A site that sets acidic loop residues beside methionines, basic side chains and a stretch of strand poses a mixed chemical problem: a binder must cover nonpolar surface while finding partners for the polar groups it takes away from water. Here the site belongs to an RND transporter from Hyphomicrobiales, possibly a single domain of it, and the binder is a nanobody.

The target sequence is MTHNKFAAATLAFALLSSSAVLAQDAMVKGEVKKVDEAAKKITLKHDPIKSLGMDEGMTMVFRVQDPAMLKQVKAGDKVQFTAERGSDGIAITKIEKSK

The starting nanobody is QVQLVETGGGLVQPGGSLRLSCTASGFNFRNYMINWVRQAPGKGLEWLSGILPLLGFTYYADSVKGRFTISRDNAKNTLYLQMNSLQPDDTAVYFCAKANVVYPDGPTPLGELDYWGQGTQVTVSS

Predicted starting complex, target first:
Amino acid sequence: MTHNKFAAATLAFALLSSSAVLAQDAMVKGEVKKVDEAAKKITLKHDPIKSLGMDEGMTMVFRVQDPAMLKQVKAGDKVQFTAERGSDGIAITKIEKSK
Amino acid sequence: QVQLVETGGGLVQPGGSLRLSCTASGFNFRNYMINWVRQAPGKGLEWLSGILPLLGFTYYADSVKGRFTISRDNAKNTLYLQMNSLQPDDTAVYFCAKANVVYPDGPTPLGELDYWGQGTQVTVSS
Repeated sequence: MTHNKFAAATLAFALLSSSAVLAQDAMVKGEVKKVDEAAKKITLKHDPIKSLGMDEGMTMVFRVQDPAMLKQVKAGDKVQFTAERGSDGIAITKIEKSK
Repeated sequence: QVQLVETGGGLVQPGGSLRLSCTASGFNFRNYMINWVRQAPGKGLEWLSGILPLLGFTYYADSVKGRFTISRDNAKNTLYLQMNSLQPDDTAVYFCAKANVVYPDGPTPLGELDYWGQGTQVTVSS
């Protein structure tokens, strides 16, 4: 999946469009409801994730791929994230604060 | 209004089989994890099984793994529990219960189950 943003009158080597390239899987918006560092899990109220068959938003507990991600967010934060389905369930692969 | 109604309980001989149904209304059934829980006489609640929304991953307590099969039919808003190789200690009231929070990697904590059916009695007796 490739998306390029065109900034009017911007020089091409403002290749800051590379920031858009980093989101190969669509980032999902959500709100952190709970962080459980001991269990390496995070509870998110999130927008639909159609690629995982979720047609409406829901609140779900996710494992995190990298426990360090949990140190960067707290309950109440608005976030964007990616998740992948694996044999052991669904895990967060990237997460970052929105705003 | 959220409603969950269990049916299919009854008396069965040891080694027998029974299929329970749970019909749901008042919420978007396909978006929620639905669970089976039982309470044996004089015992506390025991989580048995849960099934994730849409893609249907299933989870089982060790006590029933291999004997019980959970499934769902989203078109009919109905959850099922196929129970095989029943034994006397499977005698219990069986409930279906809905959680607001999806737990994709394990049992739903009993405190997260916010709506419960009235239960259906299963009795396994020779």

All structures and outcomes reflect a computational model's view of the interface, and none comes from experiment. Residues are numbered sequentially along each chain, not by an antibody scheme. Each mutant is compared with the parent sequence, the best design at that point.

The first mutant changes leucine 54 to isoleucine in CDR2 and valine 101 to glutamate in CDR3, and its predicted interaction with the target suffers. In the parent sequence, Leu54 lies against the target's Gly53 and Met54, and Val101 against its Thr59. The mutant cannot be placed reliably, so neither the altered branching nor the new charge can be singled out.

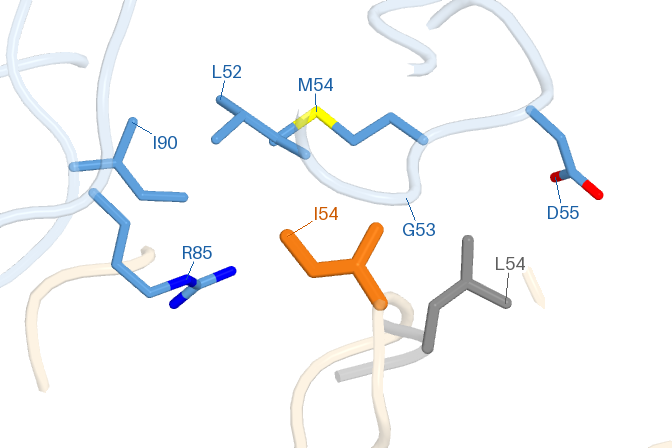
Leucine 54 to isoleucine near target Gly53 and Met54, with the old side chain gray, the new one orange and target residues blue. These views use one predicted model apiece and draw its polar contacts as dashes; the description keeps to bonds found in a majority of the models.

Changing tyrosine 103 to isoleucine and proline 104 to methionine likely disfavors complex formation strongly. Both original CDR3 residues rest on target Val61, and the proline also meets target Met60. No dependable binding geometry emerges for the mutant, perhaps because it gives up both an aromatic surface and a backbone restraint.

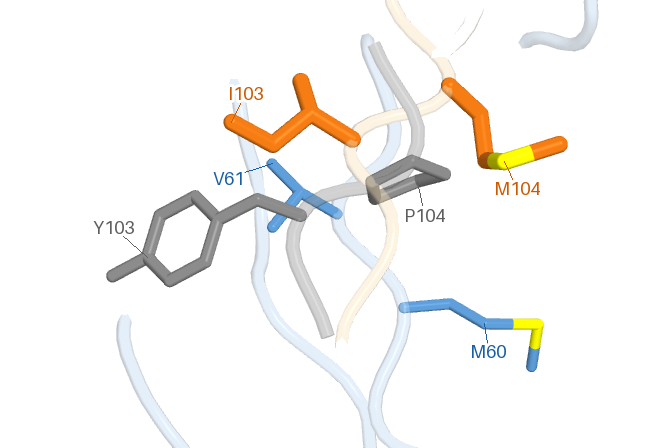
Tyrosine 103 to isoleucine and proline 104 to methionine, with target Met60 and Val61.

Once arginine 30 to glycine and aspartate 105 to lysine are introduced, the nanobody is predicted to bind far more weakly. Arg30 in CDR1 originally forms a salt bridge with target Asp55, while Asp105 in CDR3 grazes a patch including target Lys41 and Arg63. The mutant's placement is uncertain, but removing a charge pair and bringing lysine near basic residues could both be costly.

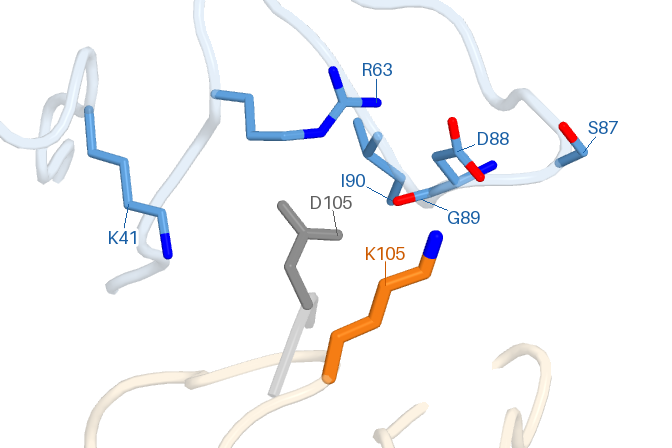
Aspartate 105 to lysine, overlaid on the earlier pose near target Lys41, Arg63 and Asp88.

The modeled complex suggests that leucine 54 to glutamine with valine 101 to isoleucine tightens binding. Where leucine offers only nonpolar contact, Gln54 hydrogen-bonds to the backbone of target Asp55 and lies against target Met58. Residue 101 shifts from the target's Thr59 to its Thr43. Binder Arg30 gains a salt bridge to target Glu56 as binder Asn28 loses its hydrogen bond there, and binder Leu55 reaches target Met54. An amide plausibly suits the loop's backbone, although this mutant does not separate the edits. Both enter the parent sequence.

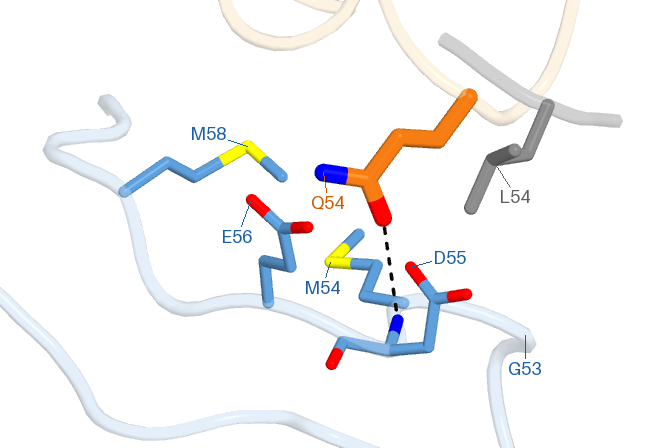
Leucine 54 to glutamine, with target Asp55, Glu56 and Met58.

As a result of glutamine 54 to leucine and aspartate 105 to proline, predicted affinity decreases sharply. The edits remove the amide that bonds to target Asp55 and a carboxylate that now pairs with target Arg63. Proline may also distort CDR3, but the mutant has no trustworthy placement to show this.

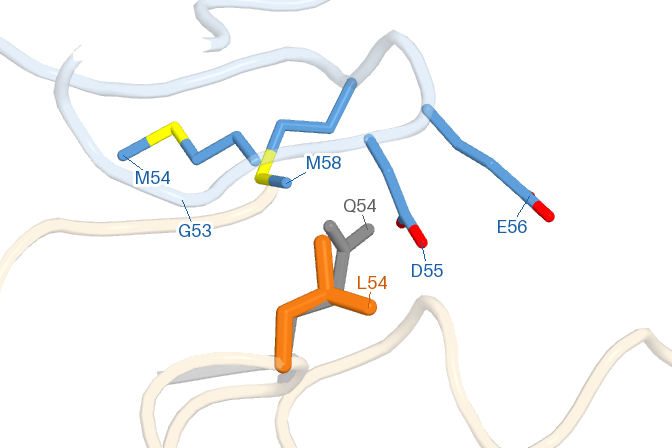
Glutamine 54 to leucine, overlaid on the earlier pose beside target Asp55 and Met58.

The computed interaction between the target and the mutant carrying isoleucine 101 to valine and tyrosine 103 to aspartate suffers greatly. The parent residues contact target Thr43 and Val61, respectively, and the mutant's contacts are unresolved. A carboxylate would be a poor substitute for an aromatic ring against valine, which may explain the loss.

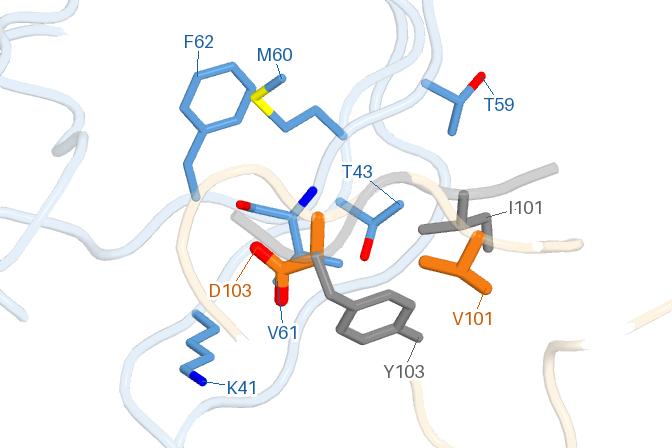
Isoleucine 101 to valine and tyrosine 103 to aspartate, overlaid on the earlier pose near target Thr43 and Val61.

Glutamine 54 to serine with glycine 111 to asparagine likely leaves complex formation about the same, and the parent sequence stays. Ser54 touches target Met54 in place of glutamine's backbone bond and packing, while CDR3 position 111 has no lasting contact in either form. Binder Arg30 loses its bridge to target Asp55, and binder Leu55 its contact with target Met54, so this region appears to tolerate some rearrangement.

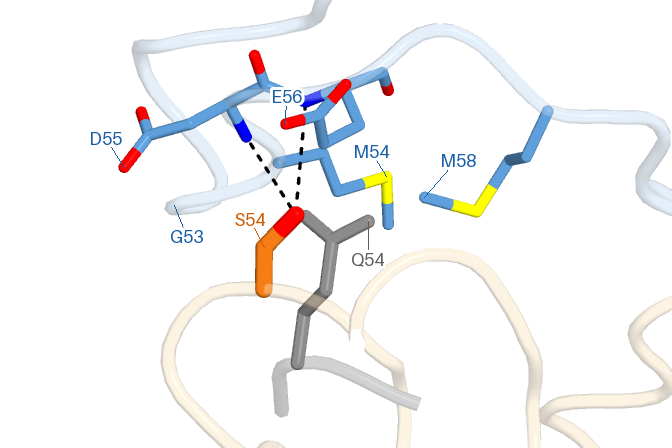
Glutamine 54 to serine, with target Met54 and Asp55.

With phenylalanine 57 to leucine and isoleucine 101 to valine, the nanobody is expected to bind neither more tightly nor more weakly. Packing of CDR2 residue 57 on target Arg85, and of residue 101 on target Thr43, fades to glancing contact. Neither interaction seems essential, and neither edit is kept.

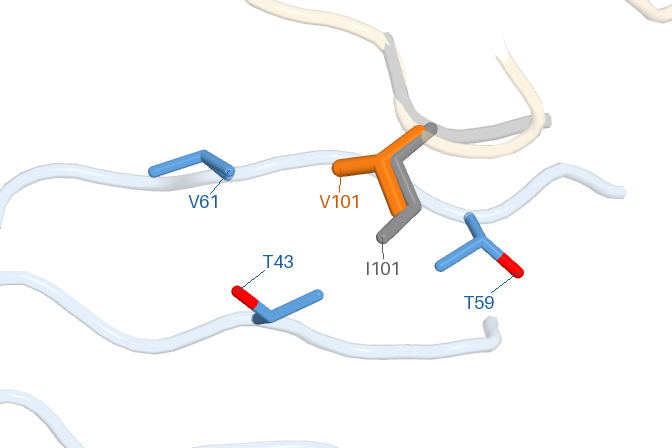
Isoleucine 101 to valine, with target Thr43, Thr59 and Val61.

In the modeled complex, threonine 58 to isoleucine tightens binding and is carried forward. This CDR2 position has no persistent target contact before or after. Elsewhere, binder Asn28 regains its hydrogen bond to target Glu56, and binder Leu55 gains a backbone hydrogen bond to target Arg85. Meanwhile the binder's Arg30, Gln54 and Phe57 lose their links to target Glu56, Asp55 and Arg85, respectively. This exchange does not clearly explain the gain, which may arise indirectly through the shape of CDR2.

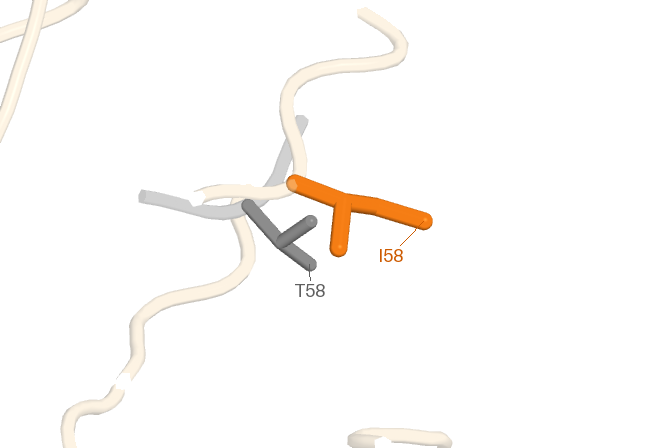
Threonine 58 to isoleucine, with no target residue near enough to draw.

After isoleucine 101 to valine alone, predicted affinity holds, and the parent sequence is retained. Isoleucine here rests on target Thr59, whereas valine only brushes that area, and the bond from binder Leu55 to target Arg85 disappears. The extra carbon seems to matter little, which points to Gln54 in the earlier paired gain and Asp103 in the earlier paired loss.

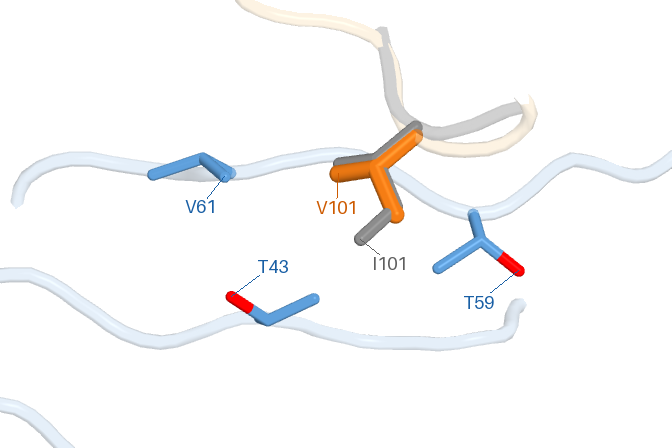
Isoleucine 101 to valine beside target Thr43, Thr59 and Val61.

The modeled interaction suffers badly in the mutant combining leucine 55 to glutamine with valine 102 to leucine. Gln55 keeps the backbone bond to target Arg85 but moves its packing from target Met54 to that arginine. Leu102 retains valine's main-chain hydrogen bonds to target Thr59 and Val61 and its contact with target Met60, and adds target Met58. Added contact is thus no guarantee of improvement, and either edit could be responsible.

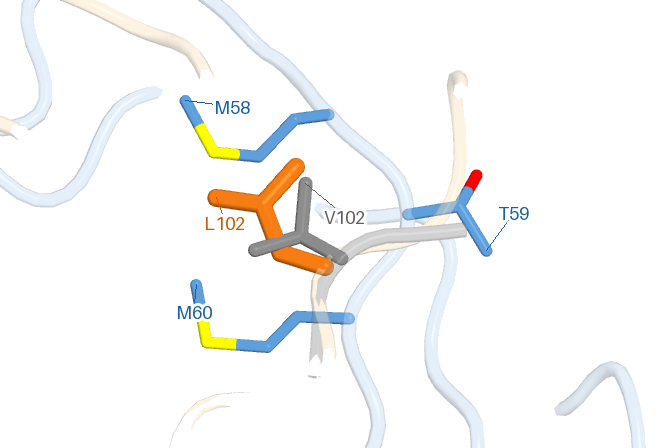
Valine 102 to leucine, with target Met58, Thr59 and Met60.

Valine 102 to tyrosine, on its own, likely disfavors complex formation to a large degree. The main-chain bonds and the contact with target Met60 persist, so the contacts do not account for the result. One inference is that compact, beta-branched valine supports the extended backbone needed for strand pairing and fits where a ring is awkward.

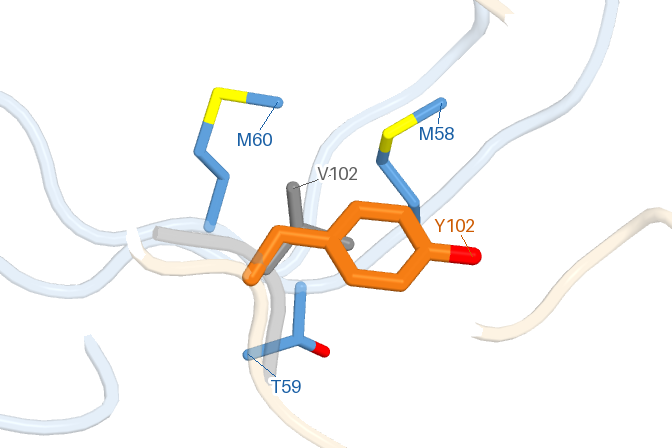
Valine 102 to tyrosine, with target Met58, Thr59 and Met60.

Once glutamine 54 to asparagine is introduced, the nanobody is predicted to be neither a tighter nor a weaker binder. In this parent sequence Gln54 bonds to the backbone of target Gly53, while the shorter amide makes no stable contact. That bond appears dispensable here, although glutamine is retained.

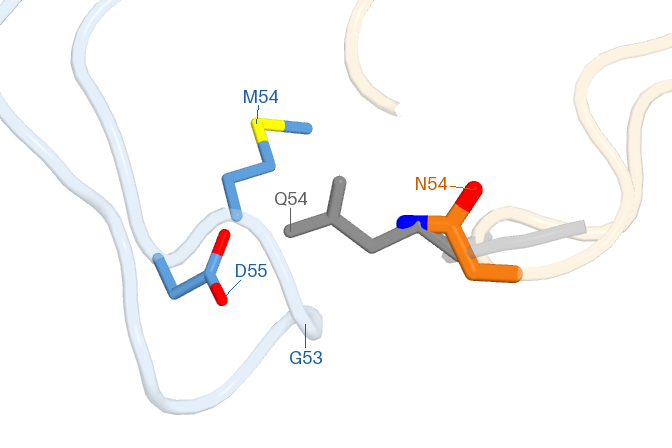
Glutamine 54 to asparagine, with target Gly53, Met54 and Asp55.

The modeled complex suggests that leucine 52 to isoleucine with asparagine 100 to serine tightens binding, and both join the parent sequence. Ile52 in CDR2 comes just within reach of target Met60, and CDR3 residue 100 skims target Thr59 before and after. The clearer changes lie elsewhere: the binder's Pro53 and Gln54 settle on target Met58 and Met54, respectively, and its Arg30 regains target Glu56, though its Leu55 loses the bond to target Arg85. The pair may act by adjusting how the loops sit.

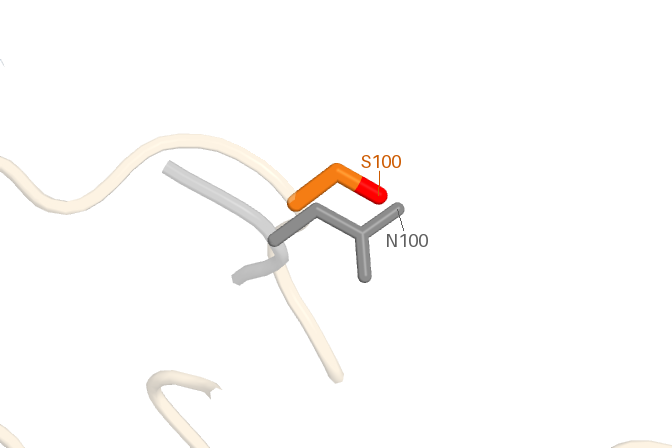
Asparagine 100 to serine, with no target residue near enough to draw.

As a result of glutamine 54 to alanine, computed affinity decreases. Gln54 now lies against target Met54 and Glu56 and bonds to the backbone of target Asp55 and Glu56, whereas alanine scarcely reaches target Gly53. Binder Pro53 also leaves target Met58, among other losses, and gains such as a bridge from binder Asp105 to target Lys41 apparently fail to compensate. Since serine and asparagine are tolerated earlier, either polarity matters more than length or this parent sequence depends more on glutamine.

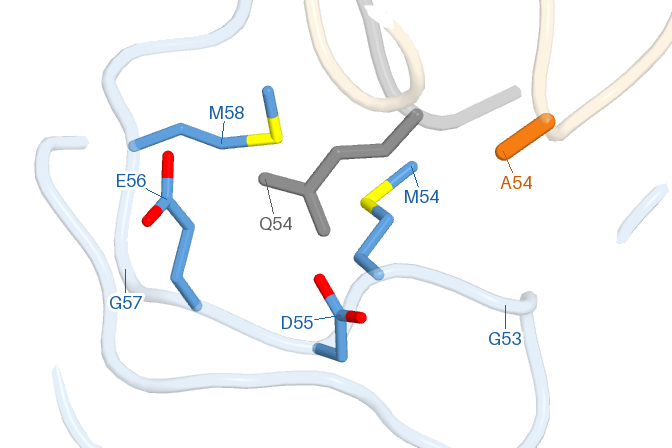
Glutamine 54 to alanine, with the target stretch from Gly53 to Met58.

The predicted interaction suffers severely with glutamine 54 to isoleucine and isoleucine 101 to glutamate. Ile54 contacts target Met58 but lacks the hydrogen bonds to the loop, and binder Pro53 loses that methionine. Glu101 lies on target Thr43 and Thr59 without a salt bridge. Lost polar bonding and an unpaired charge are both plausible causes.

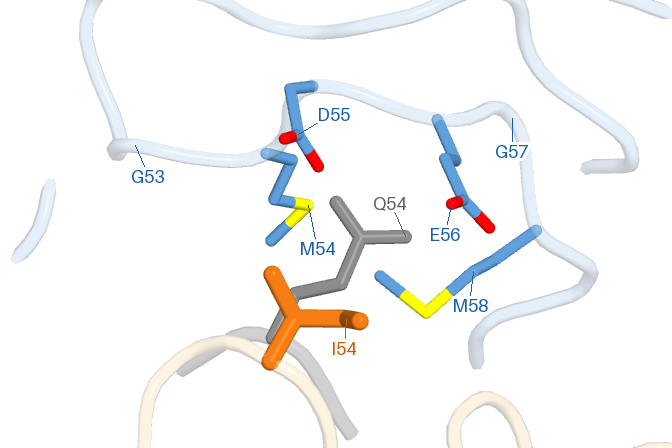
Glutamine 54 to isoleucine, with target Asp55, Glu56 and Met58.

Valine 102 to tryptophan likely disfavors complex formation strongly. The strand pairing survives, and the indole touches target Met58 as well as Met60. However, the binder's Arg30 and Gln54 lose their bonds to target Asp55 and its Pro53 leaves target Met58, while new contacts form with target Lys41, Arg85 and Ile90. The bulk seems to shift the nanobody away from the acidic loop.

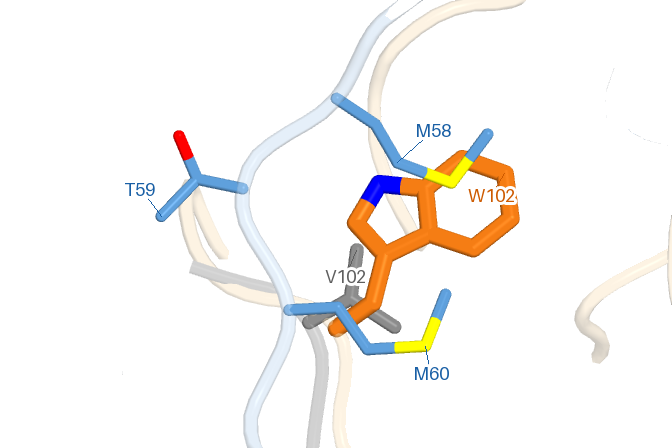
Valine 102 to tryptophan, with target Met58, Thr59 and Met60.

The best design overall combines leucine 52 to isoleucine, leucine 54 to glutamine, threonine 58 to isoleucine, asparagine 100 to serine and valine 101 to isoleucine. It is predicted to bind far better than the starting nanobody, with moderate confidence in the interface.

Its sequence is QVQLVETGGGLVQPGGSLRLSCTASGFNFRNYMINWVRQAPGKGLEWLSGIIPQLGFIYYADSVKGRFTISRDNAKNTLYLQMNSLQPDDTAVYFCAKASIVYPDGPTPLGELDYWGQGTQVTVSS

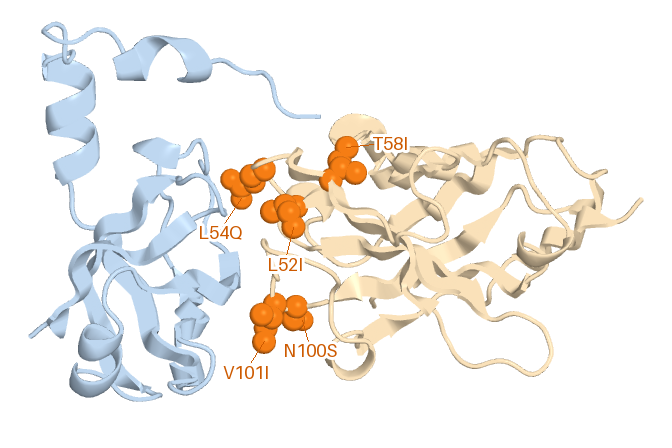
The final complex, with the target pale blue, the binder pale orange and side chains that differ from the start as orange spheres.

Against this target, the predictions favor a CDR3 that pairs its backbone with target Thr59 and Val61 through a compact Val102, followed by Tyr103 and Pro104 over the target's Met60 and Val61 and by Asp105 opposite its Arg63. At the target's Asp55 and Glu56, they favor the binder's basic Arg30 and hydrogen-bonding Asn28, Asn31 and Gln54, although of these only position 54 is varied alone. They also favor Ile58 and the Ile52 and Ser100 pair, which seem to help indirectly, while position 101 accepts valine or isoleucine. Large aromatic residues at binder position 102 are the clearest thing to avoid, followed by alanine at 54. On the less direct evidence of paired edits, the predictions also disfavor acidic residues at 101 or 103, nonpolar residues at 54, and loss of the original charges at 30 and 105.